Engineer: The binder covers a helical face of the ImpA N-terminal domain-containing protein from Enterobacteriaceae, where nonpolar side chains lie among polar and charged ones.

The target is MSYTTERHLKTGNDPRSMPDYSSLREELAKLTHPARPDVNWGNVEKLALNLFDINGVELQTAAWYTLARAQQAGIQGFNEGMAILDALIRYQWSAMWPASAHARIEILSSLSKRLQQLFRTLSLHRADLLNSCA

The starting minibinder, 83 residues long, is NTEGFELFLELIDSAASEADQLAKRFTSVLEKLEASGGPSEEAREEAQEEVRQLLLEAIKTLREGFNMAAFVDDLQQAKTLAQ

In silico complex, binder last:
Amino acid sequence: MSYTTERHLKTGNDPRSMPDYSSLREELAKLTHPARPDVNWGNVEKLALNLFDINGVELQTAAWYTLARAQQAGIQGFNEGMAILDALIRYQWSAMWPASAHARIEILSSLSKRLQQLFRTLSLHRADLLNSCA
Amino acid sequence: NTEGFELFLELIDSAASEADQLAKRFTSVLEKLEASGGPSEEAREEAQEEVRQLLLEAIKTLREGFNMAAFVDDLQQAKTLAQ
């Protein structure tokens, strides 16, 4: 996939007018919805990949992609996402959407919190399995 | 075996603790930017570079914590197969 080659990463423009971005926002809004409906991580991945192809890679969609891959494919998906994020931040910083430092911090802070929650859930699940076996 | 899984849990907890510290640093950077009251171009460029370095550190911390947990699990599996 072309977006995994750090020096050939095509950085994307503002995606907010694109239908796939609106669909991504709607899906991820479930994470803060009072009813806590399930997120379709497969759909998140599909929409994100389409945006990468049509628009290029930008920070918000790359963060949502990372979360979807980590949820679905664990460490392999997480590493793929982290490589994309590292490449954007290291090599595309001046061109990367969004331009605001506040927005960039918020995107990564939100991702970090969701990944921490995922890590803790995996830890608790494995601990429960060990207690059952004992 | 419980010793291997306990080590795995310790490594996950360590990574989560480092991520919590990074979240506090993110909040501190946000407060600094808000308090600047409209920074000069030089101050803006300095803040941007500081944020870039902070985000690279965050990515490094997340990768190290998560990959270390996987590495420990792989070592336990390999030890089991060698027996």
């Amino acid at each position: 996939m072309s977006y995994t080659t750090e020096r050939h990463l095509k950085t994307g423009n503002d995606p907010r007018s694109m239908p796939d971005y609106s669909s991504l926002r709607e899906e991820l809004a479930k994470l803060t919805h009072p009813a806590r409906p399930d997120v379709n991580w497969g759909n998140v991945e599909k929409l994100a990949l389409n945006l990468f192809d049509i628009n290029g890679v930008e920070l918000q969609t790359a963060a949502w992609y990372t979360l979807a891959r980590a949820q679905q494919a664990g460490i392999q998906g997480f590493n793929e996402g982290m490589a994309i994020l590292d490449a954007l931040i290291r090599y595309q910083w001046s061109a990367m959407w969004p331009a605001s430092a506040h927005a960039r911090i918020e995107i990564l802070s939100s991702l970090s919190k969701r990944l921490q929650q995922l890590f803790r859930t995996l830890s608790l699940h494995r601990a429960d399995l060990l207690n059952s076996c004992a | 075996n419980t010793e291997g899984f306990e080590l795995f849990l310790e490594l996950i907890d360590s990574a989560a603790s480092e991520a919590d510290q990074l979240a506090k640093r993110f909040t501190s950077v946000l407060e600094k930017l808000e308090a600047s009251g409209g920074p000069s171009e030089e101050a803006r460029e300095e803040a941007q570079e500081e944020v870039r370095q902070l985000l690279l550190e965050a990515i490094k911390t997340l990768r190290e914590g998560f990959n270390m947990a996987a590495f420990v699990d792989d070592l336990q599996q390999a030890k089991t197969l060698a027996q």

Analyst: Nothing here is measured; the structures and effects are all computed predictions. Each variant is built on the best design so far, the template, and compared with it.

Engineer: Should N67M, in the binder's second helix, be avoided?

Analyst: Not necessarily; it's predicted to be neutral. Asn67 hydrogen-bonds to target Asn79, while methionine finds no lasting partner, so that bond seems dispensable. The template stays.

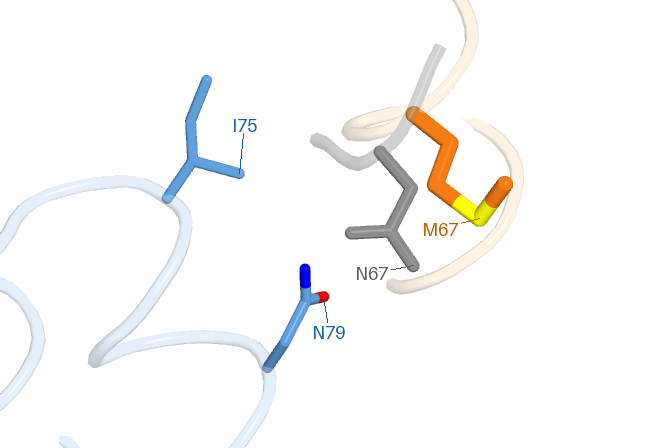
N67M beside target Ile75 and Asn79, with the old side chain gray, the new one orange and target residues blue. Each close-up shows one of several predicted models, with close polar atoms joined by dashes; the description keeps to bonds found in a majority of the models.

Engineer: If the A16P variant were made, would it lose grip on the target?

Analyst: No, its modelled grip stays about the same. Ala16, in the first helix, grazes target Gln116 and Arg120. Proline rests against Gln116, and binder Gln76 picks up target Leu130. Proline's tendency to strain helices may offset these gains. Alanine stays.

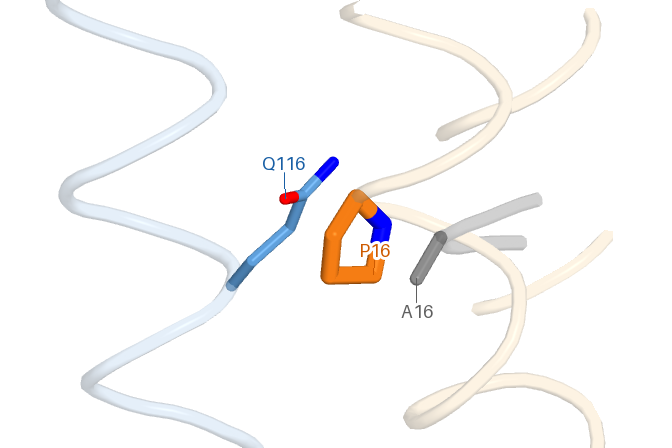
A16P near target Gln116, with the old binder laid onto the new pose.

Engineer: Is the D73V variant predicted to bind more strongly?

Analyst: Yes, it appears to bind far more strongly, and it becomes the template. Asp73, in the second helix, has no stable contact, whereas valine lies against target Arg126, probably using arginine's hydrocarbon stem. Binder Phe5, Phe8 and Leu9 also gain target Ser123, Phe119 and Arg120, respectively.

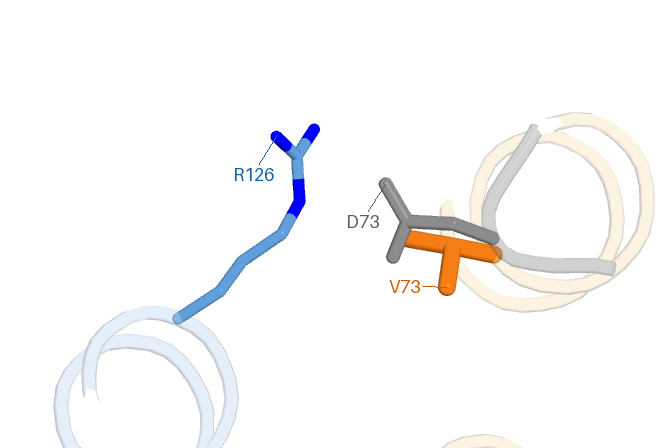
D73V near target Arg126, with the old binder laid onto the new pose.

Engineer: Should A16S together with L55D be avoided?

Analyst: Yes, predicted binding drops sharply, and no reliable pose emerges. In the template, Ala16 meets target Ser112 and Gln116, while Leu55, in the second helix, nestles among target Ile89, Trp93, Arg104, Ile105 and Leu108. Burying aspartate in that mostly oily pocket is a likely cause, though the swaps come as a pair.

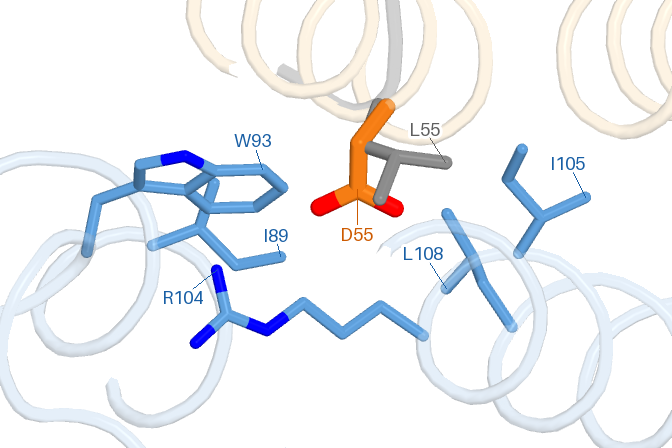
L55D among target Ile89, Trp93, Arg104, Ile105 and Leu108, with the variant laid onto the earlier pose.

Engineer: Would a variant with L55S and I59K lose grip?

Analyst: Yes, its predicted grip loosens greatly, leaving no trustworthy pose. Serine is probably too small and polar for the Leu55 pocket. One turn along, Ile59 touches target Leu85, Asp86 and Leu108; lysine might pair with the aspartate but suits the leucines poorly. Neither swap can be blamed alone.

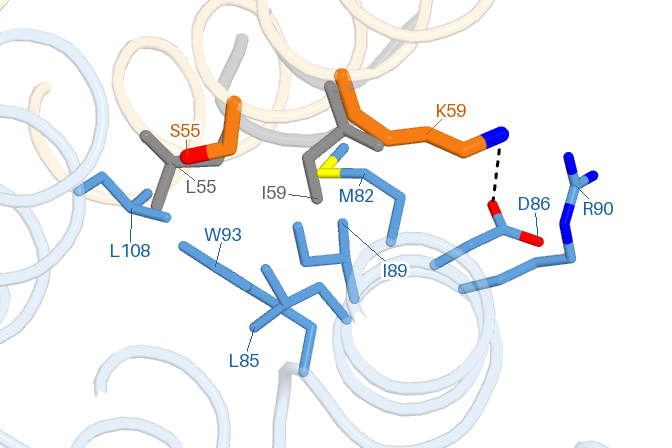
L55S and I59K near target Leu85, Asp86, Ile89, Trp93 and Leu108.

Engineer: Is R63Q with Q77V predicted to bind more strongly?

Analyst: Yes, it appears to, and both second-helix swaps join the template. Position 63 touches target Met82 either way. Valine at 77 gives up glutamine's hydrogen bond to target Arg126 but keeps target Leu130, plausibly a better nonpolar match. Binder Phe5 loses target Ser123. The credit belongs to the pair.

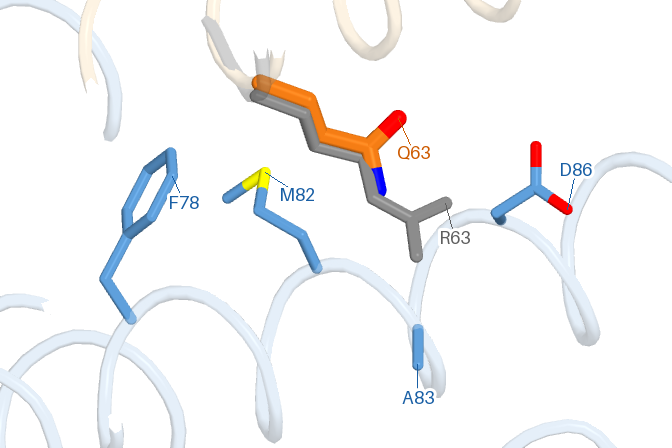
R63Q near target Phe78, Met82, Ala83 and Asp86.

Engineer: Should L55W be avoided?

Analyst: Yes, computed binding drops. Tryptophan reaches further, to the target's Leu59, Leu85 and Ile107, and hydrogen-bonds to its Arg104 backbone, but leaves its Ile105. Binder Gln48 gains contacts, while binder Arg52, Leu56 and Ile59 lose target Arg90, Asp86 and Leu108, respectively. The bulky ring may unseat its neighbors, so leucine stays.

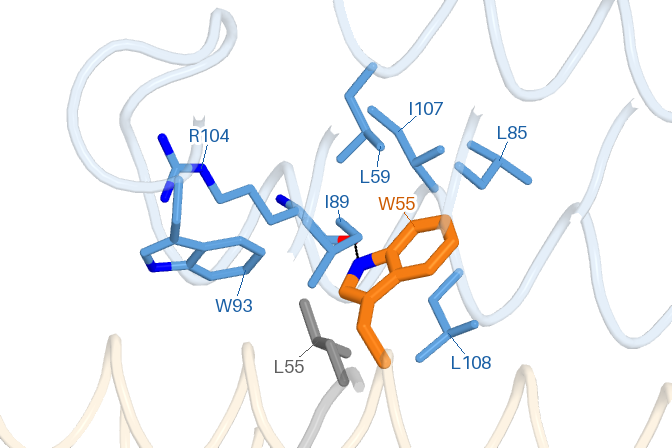
L55W among target Leu59, Leu85, Ile89, Trp93, Arg104, Ile107 and Leu108.

Engineer: If the T27V variant were made, would it lose grip?

Analyst: Yes, its grip is expected to loosen. Thr27, in the first helix, only brushes target His102 and Ile105. Valine settles against Ile105, but binder Leu30 loses target His102 and binder Ile59 loses target Leu108. Those losses may outweigh the local gain.

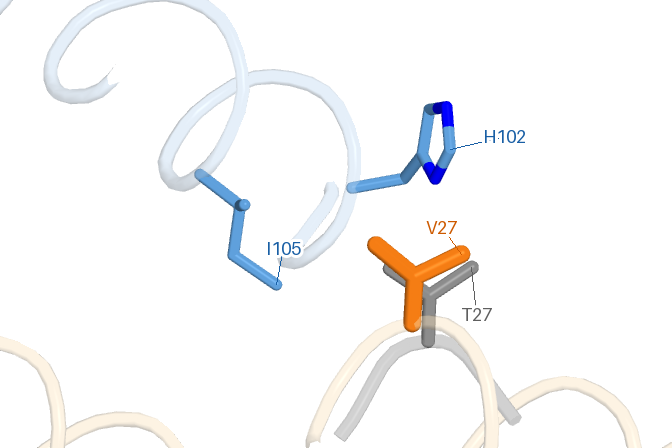
T27V beside target His102 and Ile105.

Engineer: Is the V77I variant predicted to bind more strongly?

Analyst: No, it appears comparable. Both branched, nonpolar side chains meet target Leu130. Binder Leu30 and Val73 lose target His102 and Arg126, respectively, at no evident cost. The template keeps valine.

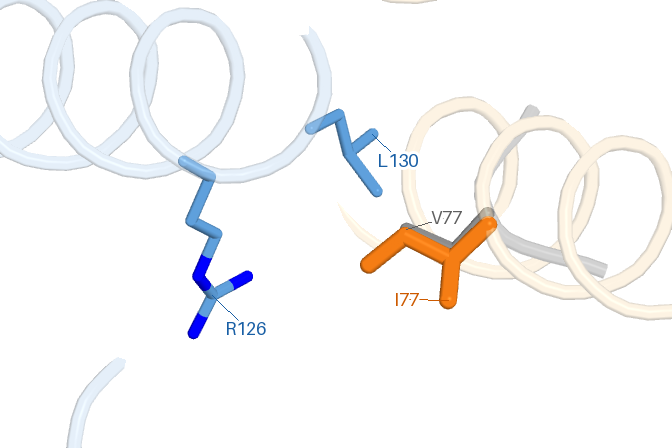
V77I beside target Arg126 and Leu130.

Engineer: Should A16S on its own be avoided?

Analyst: Yes, predicted binding drops. Ala16 has a backbone hydrogen bond to target Ser112 and leans on target Gln116. Serine hydrogen-bonds to both, so the contacts don't explain the decline. Perhaps those bonds fail to repay stripping water from the hydroxyl.

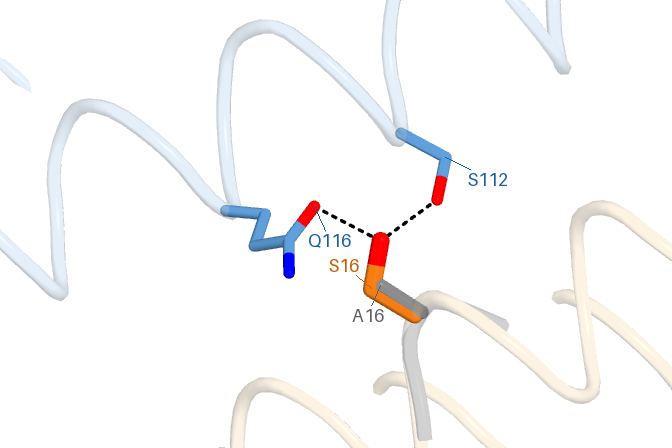
A16S beside target Ser112 and Gln116.

Engineer: Would a variant with R52V and F66M lose grip?

Analyst: Yes, its modelled grip loosens severely, with no dependable placement. Both positions are in the second helix. Arg52 hydrogen-bonds to the backbone of target Ile89 and Arg90 and lies against target Trp93, while Phe66 sits among target Phe78, Leu115 and Phe119. Valine cannot make those side-chain bonds and methionine lacks the ring, so either could matter.

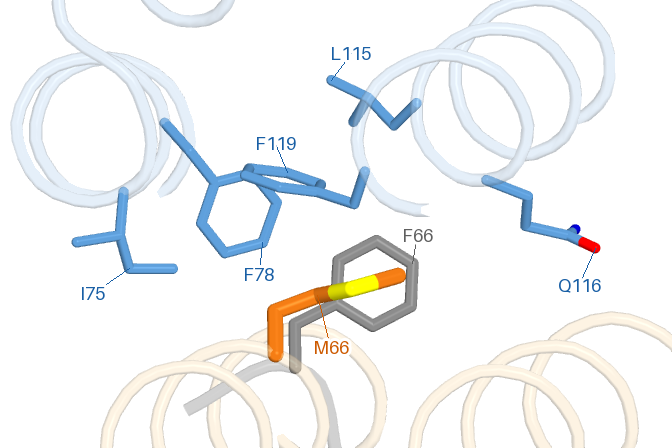
F66M near target Ile75, Phe78, Leu115, Gln116 and Phe119.

Engineer: Is the F26A variant predicted to bind more strongly?

Analyst: Yes, it appears much stronger and becomes the template. Phe26, in the first helix, holds no steady contact in the outgoing template, yet alanine touches target Ile105. Binder Ile12 gains target Arg120, binder Leu30 gains target Ala101, and binder Glu34 hydrogen-bonds to target His102, although binder Phe5 and Phe8 lose contacts. Removing bulk may let the helix seat better.

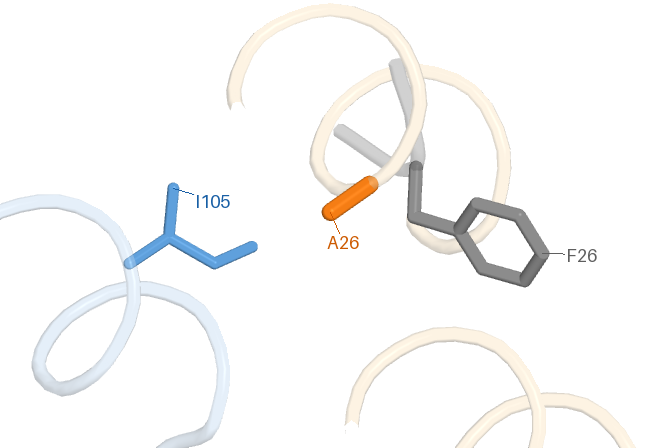
F26A beside target Ile105.

Engineer: Should A26L be avoided?

Analyst: Yes, computed binding falls steeply. Leucine still touches target Ile105, and binder Phe5 and Phe8 regain their contacts, but binder Ile12 loses target Arg120 and binder Arg52 loses target Ile89. This partial reversal suggests that small size is what counts here. Alanine stays.

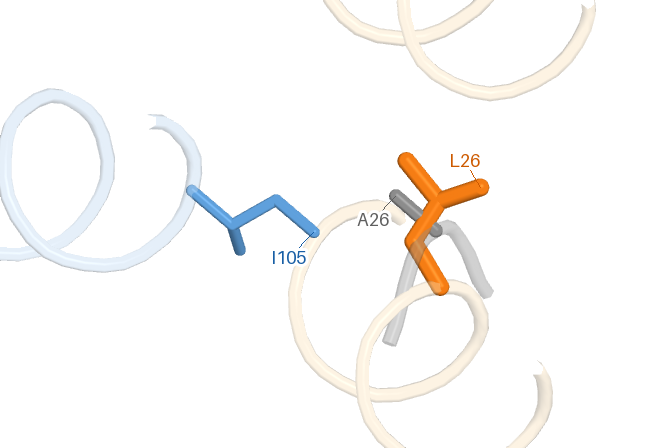
A26L beside target Ile105.

Engineer: If S28A and Q63R were combined, would the binder lose grip?

Analyst: No, its expected grip is about the same. Position 28, in the first helix, has no lasting target contact either way. Arg63 keeps target Met82 and adds target Phe78, while binder Arg52 loses target Ile89. This hints that Q77V drove the earlier paired gain, without isolating it. The template is unchanged.

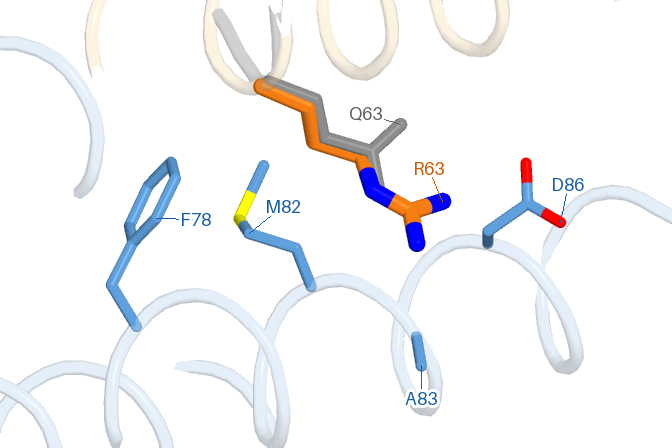
Q63R near target Phe78, Met82, Ala83 and Asp86.

Engineer: Is the F66L variant predicted to bind more strongly?

Analyst: No, it appears comparable. Leucine keeps target Phe78 and Phe119 but lets go of target Leu115 and Gln116, while binder Leu30 gains target Ile105. An aromatic ring seems optional on this nonpolar patch, though the template retains it.

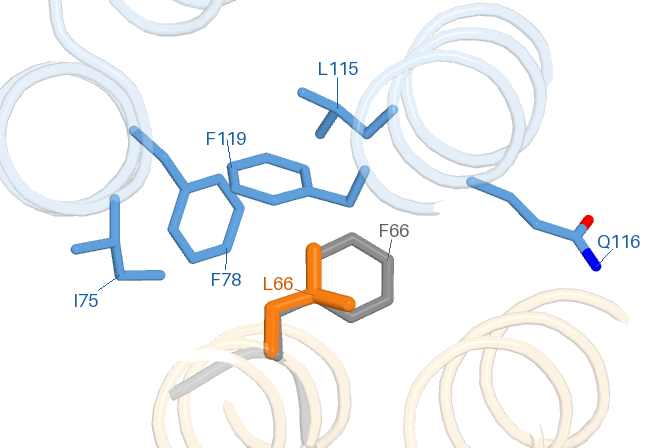
F66L near target Ile75, Phe78, Leu115, Gln116 and Phe119.

Engineer: Should L9F with L55K be avoided?

Analyst: Yes, predicted binding drops heavily, and the pose becomes uncertain. Leu9, in the first helix, lies against target Arg120 and Leu124, where phenylalanine might crowd. Lysine would bring charge into the oily Leu55 pocket, which fits the other losses involving that position, but the two effects aren't separated.

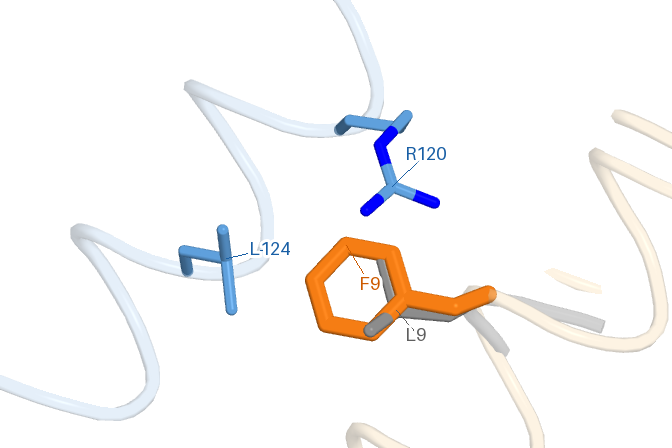
L9F near target Arg120 and Leu124, with the variant laid onto the earlier pose.

Engineer: Which design ranks best overall?

Analyst: The one carrying F26A, R63Q, D73V and Q77V, predicted to bind far better than the start, with a confidently modelled interface.

Its sequence is NTEGFELFLELIDSAASEADQLAKRATSVLEKLEASGGPSEEAREEAQEEVRQLLLEAIKTLQEGFNMAAFVVDLQVAKTLAQ

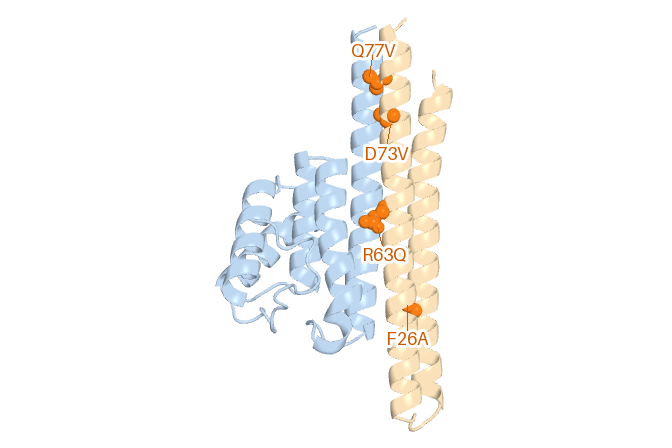
The final complex, with the target pale blue, the binder pale orange and side chains that differ from the start as orange spheres.

Engineer: What does this target want from a binder?

Analyst: The predictions favor a nonpolar stripe along the binder's second helix: Leu55 in the pocket by target Ile89 and Trp93, Ile59 beside target Leu85, and phenylalanine or leucine at 66 against target Phe78 and Phe119. The stripe extends through Val73 and valine or isoleucine at 77 to target Arg126 and Leu130. On the first helix, they favor alanine at 26 facing target Ile105, alanine over serine at 16, and threonine over valine at 27.

Polar links surround this core in the model: binder Asp13 and Asp74 pair with target Arg120 and Arg126, and binder Arg52 bonds to the target's backbone, though no variant isolates their worth. The predictions argue against bulk at 26 and tryptophan at 55 and, from paired swaps only, against polar or charged side chains at 55.